# Varying a minibinder against a Knr4/Smi1-like protein

The target is a Knr4/Smi1-like domain-containing protein from Hyphomicrobiales. Its binding site combines exposed hydrophobic side chains, mostly on loops, with polar patches rich in glutamate.

Target sequence: MMSAGVIRTILQDFHGQIEHGSGATTEEIADCERQLGVRFAGSFADYLQSYGWLSVGTNEIYGLGAEIGLWRRLKEMTLSERTEMYPPLPSYLVAFYNDGFGNQHCLDTRYVVDGEQRIVFWNHEAGPDQTPKFIAGSFADWLRQLIAAE

Starting binder, a helical design of 85 residues: MSEFQKMKADLQAIEARMGEFAPARLLVAFAKVAKKYLLNADTKELMWQVQDIYEEGEAEGIPDAELARQMLDHVIKVGREKLGQ

This is the structural model for those sequences.
């Protein structure tokens, strides 16, 4: 919950429209982890637990929760990127944000560094053998960058 | 340009690249455009309508290209209706 307080502080700096869920249950998070074959940690896990999903201005950040539209669903959108898109998303990446033009910002679940999972860019134009490009050291830092760019 | 002309230009940018995406991903792109130009209530109503189109098309086995076109055409239609031209 420490990272949830950081996320709330970051969101307080945004002066546009914010929408979010009521948080995902431990069972919902564990089910998503099982179906995607990953583990969530750090501020991304706290985001799912405290907020569920998040919309900041025009930006849709995928998540979990009851009765959410498909355009907000973390699990279904990540599975679509793995199975229905070229280049197919590697199984260790979880796509949580699309820039509106096909590129994915993803949680890299291979590594936990200082309690956080880094955020990387998956370029739909770069082919399946690309090295995902570093964006941020944590979801919280990524969100701060998103808010600042708005 | 009018607000609808601006919205249509953004939709045309998506249209130019639709063949690169699974239809499910287009929901996110359309939501972003809708939120930029439409009132919140109109955006919500539109996006559930587009999701219905997507889900019905998937259930019927409509080819991806045709389904994407139906989704886009609906977004354009509603944009024209709500923004006046």
């Amino acid at each position: 919950m420490m990272s949830a307080g950081v996320i709330r502080t970051i969101l307080q700096d945004f002066h546009g429209q914010i929408e979010h869920g009521s948080g995902a249950t431990t069972e919902e998070i564990a089910d998503c982890e099982r179906q995607l074959g990953v583990r969530f940690a750090g501020s991304f896990a706290d985001y799912l637990q405290s907020y569920g999903w998040l919309s900041v201005g025009t930006n849709e950040i995928y998540g979990l929760g009851a009765e959410i539209g498909l355009w907000r669903r973390l699990k279904e959108m990540t599975l679509s990127e793995r199975t229905e898109m070229y280049p197919p998303l590697p199984s260790y990446l979880v796509a949580f944000y699309n820039d509106g033009f096909g590129n994915q910002h993803c949680l890299d679940t291979r590594y936990v560094v200082d309690g956080e999972q880094r955020i990387v860019f998956w370029n739909h134009e770069a082919g399946p053998d690309q090295t995902p490009k570093f964006i941020a050291g944590s979801f919280a830092d990524w969100l701060r960058q998103l808010i600042a760019a708005e | 340009m009018s607000e609808f002309q601006k919205m249509k230009a953004d939709l045309q940018a998506i249209e130019a690249r639709m063949g690169e995406f699974a239809p499910a991903r287009l929901l996110v792109a359309f939501a972003k455009v809708a939120k930029k130009y439409l009132l919140n209530a109109d955006t919500k109503e539109l996006m559930w309508q587009v999701q219905d189109i997507y889900e019905e098309g998937e259930a019927e086995g409509i080819p991806d290209a045709e389904l994407a076109r139906q989704m886009l055409d609906h977004v354009i239609k509603v944009g024209r209706e709500k923004l006046g031209q």

All structures and effects here come from computation, not experiment. Each candidate is built on the best design so far, called the reference, and compared with it.

## Lys35 to Glu

This candidate is predicted to be a worse binder than the reference. Lys35, on helix 2, forms a salt bridge with target Glu60 and hydrogen bonds with target Ser55 and Gly57. Glutamate yields no reliable pose, probably because this acidic patch repels it.

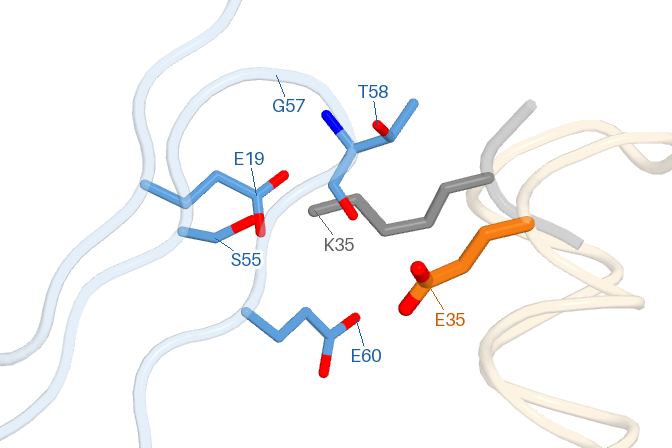
Lys35 to Glu beside target Glu19, Ser55 and Glu60, with the old side chain gray, the new one orange and target residues blue. Here and below, any dashes link polar atoms that lie close in one sampled model; some don't hold up in repeat predictions, and the text doesn't count them.

## Trp48 to Val

Carrying Val48, the design is expected to bind far worse than the reference. Trp48, on helix 3, lies against target Ile68, Gly69 and Trp71. The candidate cannot be placed with confidence, and valine is likely too small to cover that loop.

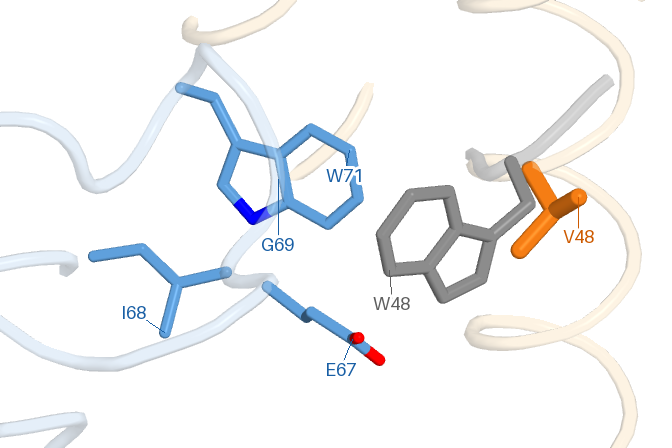
Trp48 to Val beside target Ile68, Gly69 and Trp71.

## Asn40 to Thr, Gln51 to Tyr and Tyr54 to Glu

These helix 3 changes make the modelled hold far looser. In the reference, Asn40 hydrogen-bonds to target Gln17, while Gln51 and Tyr54 both meet target Leu70. No dependable pose emerges, and no single change can be blamed.

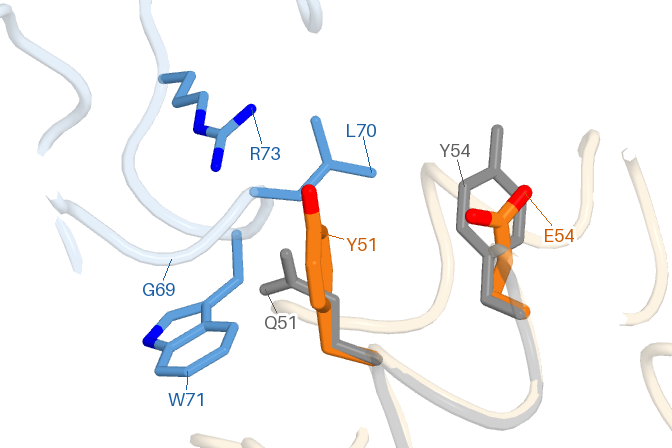
Gln51 to Tyr and Tyr54 to Glu, laid onto the reference pose beside target Leu70 and Trp71.

## Gln51 to Gly

Set against the reference, this candidate shows far inferior predicted binding. Gln51 rests on target Gly69, Leu70 and Trp71 and hydrogen-bonds to that loop's backbone. The new pose is uncertain, but glycine presumably forfeits the packing and may destabilize helix 3.

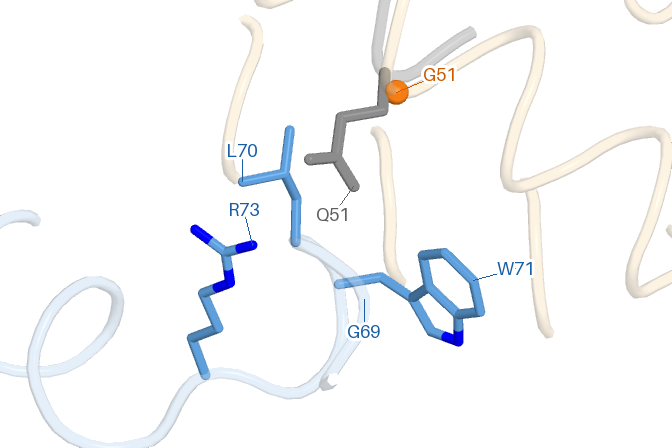
Gln51 to Gly beside target Gly69, Leu70 and Trp71.

## Lys32 to Glu

The Glu32 candidate is computed to be a far worse binder. Lys32, on helix 2, leans on target Thr58. No trustworthy pose shows what replaces this, although a negative charge may be unwelcome near target Glu60 and Asp99.

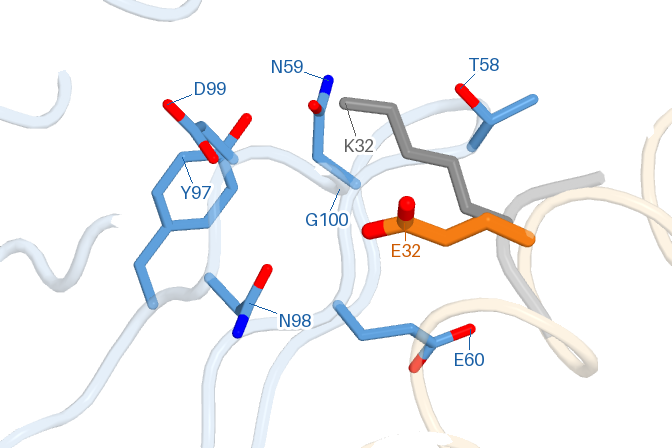
Lys32 to Glu beside target Thr58, Glu60 and Asp99.

## Lys44 to Glu

With Glu44, the design is predicted to bind far better and becomes the reference. Lys44, on helix 3, has no lasting contact, whereas glutamate forms a salt bridge with target Arg72. Binder Lys35 also switches its salt bridge from target Glu60 to Glu19. The gain may reflect the new pairing or simply the removal of a positive charge near the arginine.

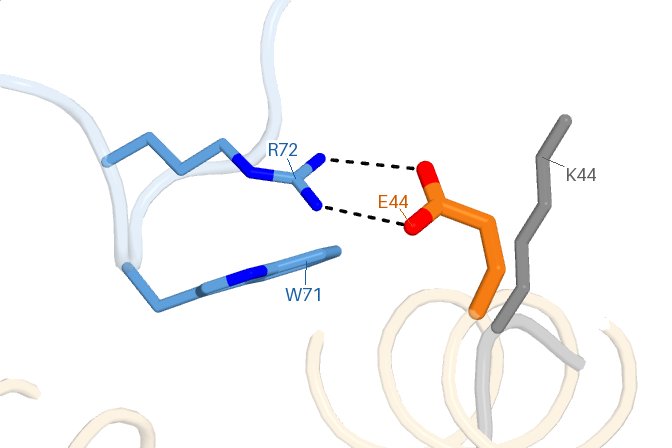
Lys44 to Glu beside target Trp71 and Arg72.

## Ala29 to Met

This change tightens the modelled hold and is carried forward. Ala29, on helix 2, makes no consistent contact, but methionine reaches target Phe101, on which binder Arg17 no longer rests. A long, flexible nonpolar side chain plausibly suits this aromatic ring.

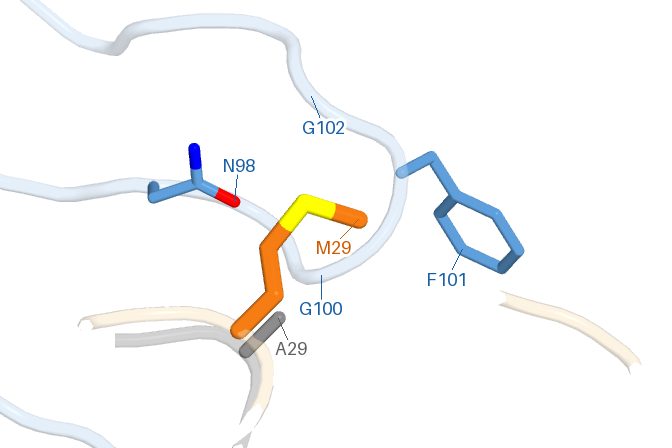
Ala29 to Met beside target Gly100, Phe101 and Gly102.

## Lys32 to Ile

Compared with the reference, this candidate is about equal in predicted binding and is not kept. Lys32 now contacts target Thr58 and Gly100 and hydrogen-bonds to target Asn59, while isoleucine only grazes the area. Those contacts seem dispensable, suggesting that glutamate's penalty here comes from its charge.

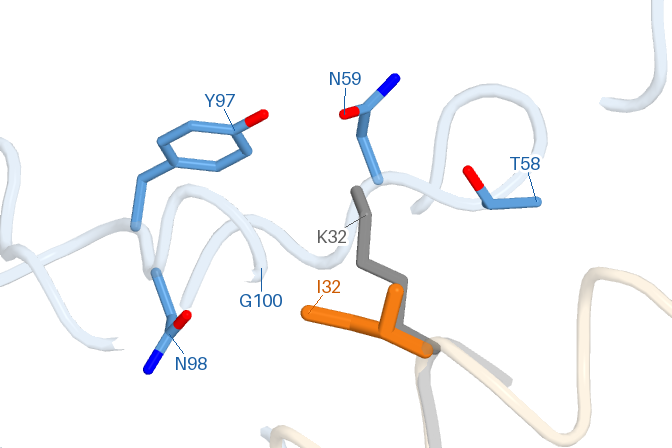
Lys32 to Ile beside target Thr58, Asn59 and Gly100.

## Arg25 to Pro, Leu27 to Met and Val28 to Pro

This candidate is predicted to be a better binder and becomes the reference. Pro25 gives up arginine's salt bridge to target Glu81 and hydrogen bond to target Gly102, settling against target Ser80 and Met85. Met27 keeps leucine's contacts with target Leu70 and Trp71. Pro28 stays on target Tyr62 and Met77 but trades target Trp71 for Asn98.

The prolines lie early in helix 2, where their rigid rings may fit the surface with little disruption. The credit belongs to the three changes as a group.

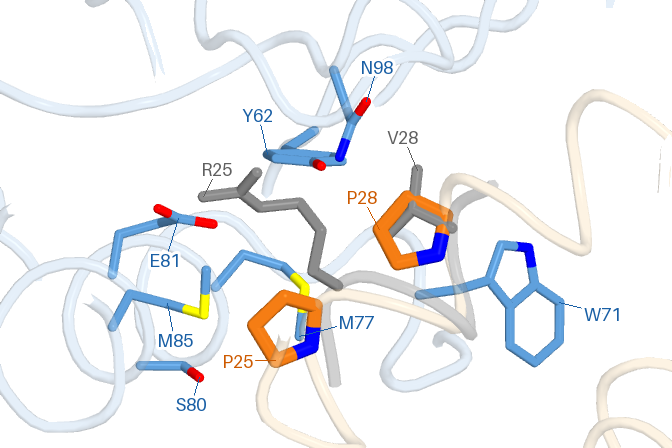
Arg25 to Pro and Val28 to Pro beside target Tyr62, Met77, Ser80 and Met85.

## Glu20 to Gln

Carrying Gln20, the design is expected to bind like the reference, which stays. Glu20, on helix 1, hydrogen-bonds to target His124 but sits near the like charge of target Glu125. Glutamine only brushes both, and binder Arg17 loses its salt bridge to that glutamate. Reduced repulsion may offset the lost bonds.

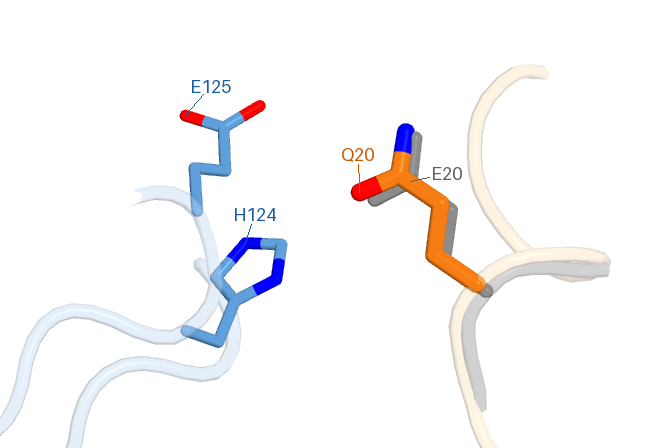
Glu20 to Gln beside target His124 and Glu125.

## Glu20 to Thr, Asn40 to His and Gln51 to Val

Together these leave the computed hold neither tighter nor looser, and none is kept. Thr20 loses the hydrogen bond to target His124, while His40 touches target Glu19 as asparagine does. Val51 drops the backbone hydrogen bond to target Leu70 but nestles against it and target Trp71. Given the glycine result, some bulk at position 51 seems more important than that bond.

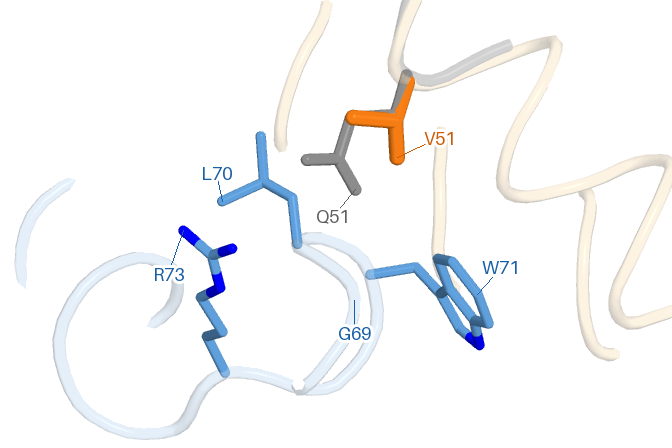
Gln51 to Val beside target Leu70 and Trp71.

## Phe21 to His

Set beside the reference, this candidate is indistinguishable in predicted binding, so Phe21 stays. From the loop after helix 1, phenylalanine contacts target Met85, Gly102 and His124. Histidine keeps all but the glycine, which apparently suffices.

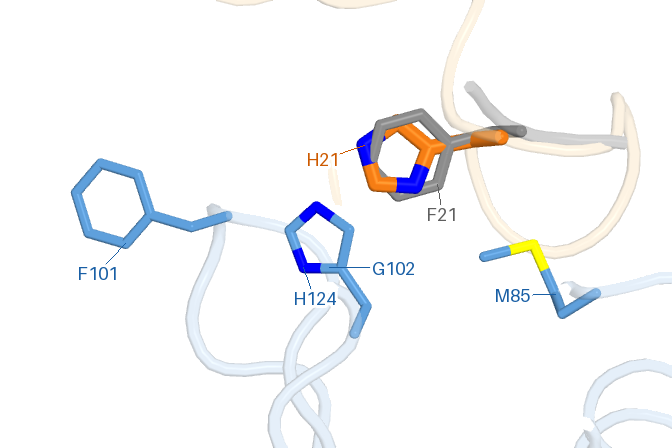
Phe21 to His beside target Met85, Gly102 and His124.

## Phe21 to Leu

The Leu21 candidate is modelled to be about as good a binder as the reference and is set aside. Leucine likewise retains target Met85 and His124 while losing target Gly102, so an aromatic ring seems unnecessary here.

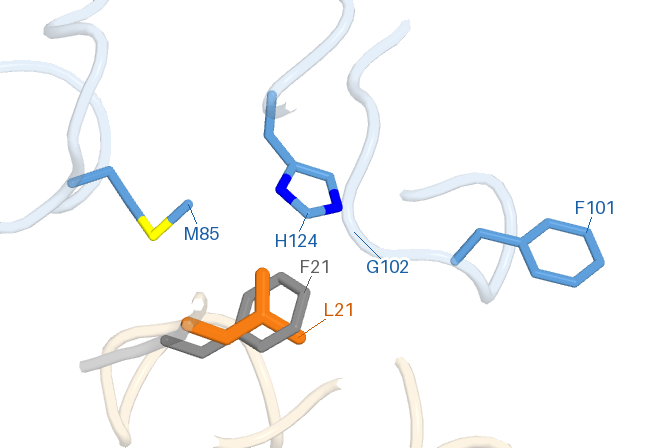
Phe21 to Leu beside target Met85, Gly102 and His124.

## Asp10 to Glu, Glu20 to Gly and Ala41 to Glu

With these changes, the design is predicted to bind much like the reference, which stands. Binder positions 10 and 41, on helices 1 and 3, have no stable target contact before or after. Gly20 gives up both the bond to target His124 and the charge near target Glu125, again possibly an even trade.

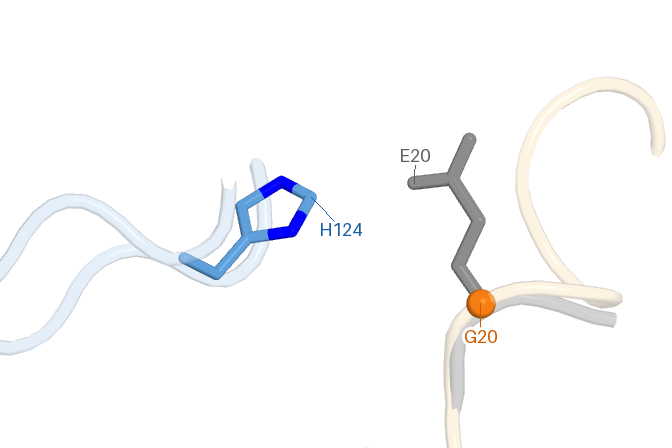
Glu20 to Gly beside target His124.

## Lys35 to Tyr

This change leaves the modelled hold about the same and is not adopted. Lys35 now forms salt bridges with target Glu19 and Glu60. Tyrosine preserves the packing against target Thr58 and Glu60 and hydrogen-bonds to target Glu60 and Arg72. A neutral hydrogen-bond donor apparently serves where glutamate does not.

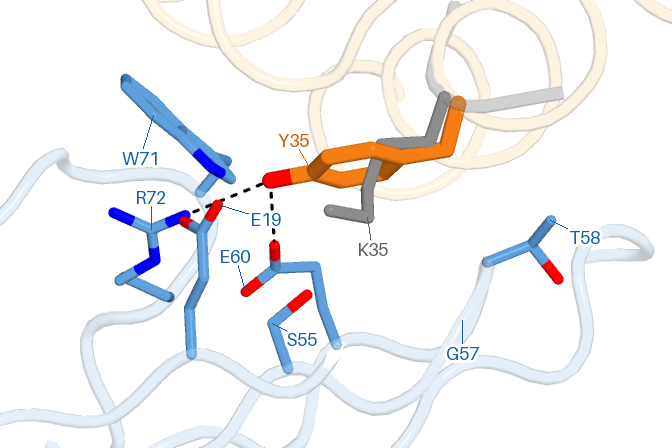
Lys35 to Tyr beside target Glu19, Thr58, Glu60 and Arg72.

## Glu44 to Gly

Against the reference, this candidate's computed binding is comparable, and Glu44 stays. Glycine loses the salt bridge to target Arg72 and scarcely reaches target Trp71. The earlier gain at this position therefore probably owes more to removing lysine than to forming the bridge.

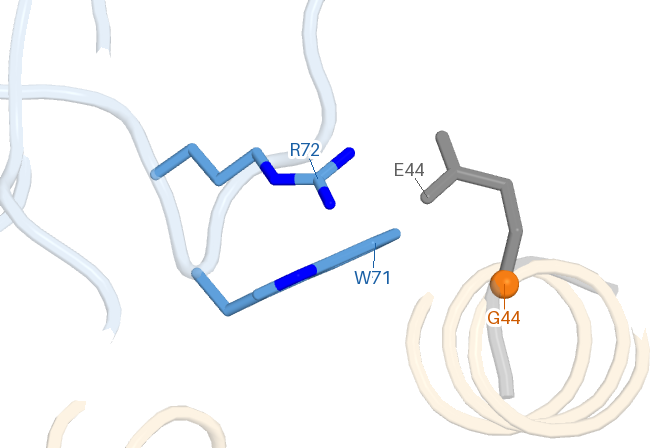
Glu44 to Gly beside target Trp71 and Arg72.

## Glu20 to Gly, Phe21 to Met and Ala24 to Leu

This candidate is expected to be about as good a binder as the reference and is not kept. Ala24, on helix 2, only skims the surface, whereas leucine reaches target Leu70, Glu76, Met77 and Ser80. However, Gly20 loses touch with the target and Met21 retains only target Met85, so gains and losses may cancel.

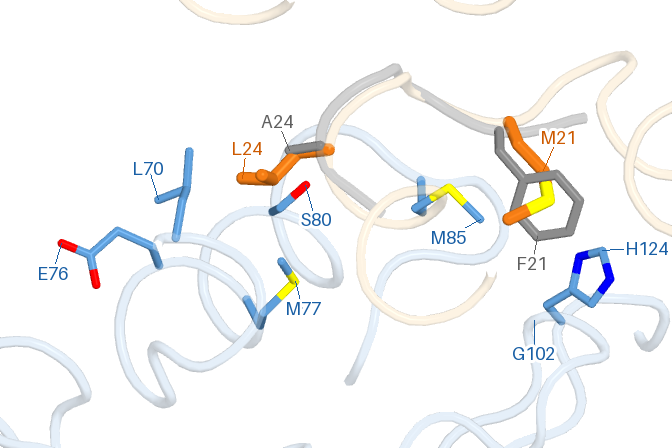
Ala24 to Leu and Phe21 to Met beside target Leu70, Met77, Ser80 and Met85.

## What this target wants from a binder

The best design combines Arg25 to Pro, Leu27 to Met, Val28 to Pro, Ala29 to Met and Lys44 to Glu. Its interface is confidently modelled, and it is predicted to bind far better than the start.

Final sequence: MSEFQKMKADLQAIEARMGEFAPAPLMPMFAKVAKKYLLNADTEELMWQVQDIYEEGEAEGIPDAELARQMLDHVIKVGREKLGQ

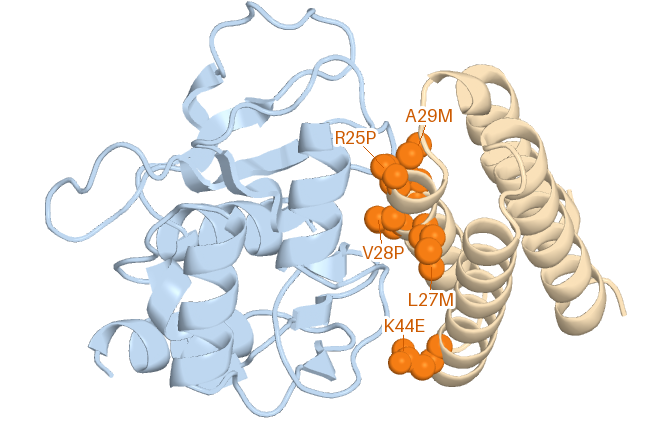
The final complex, with the target pale blue, the binder pale orange and side chains that differ from the start as orange spheres.

The predictions favor covering the target loop from Ile68 to Trp71 with a large side chain such as binder Trp48, supported by Gln51 or perhaps valine at that position. On helix 2, they favor Met29 against target Phe101, along with the nonpolar group of Pro25, Met27 and Pro28. Binder position 35 suits a long hydrogen-bond donor, lysine or tyrosine, facing target Glu60. Binder positions 20 and 21 tolerate several replacements.

On the binder, the predictions argue against glutamate at 32 or 35, lysine at 44, shrinking Trp48 to valine and removing the side chain at 51.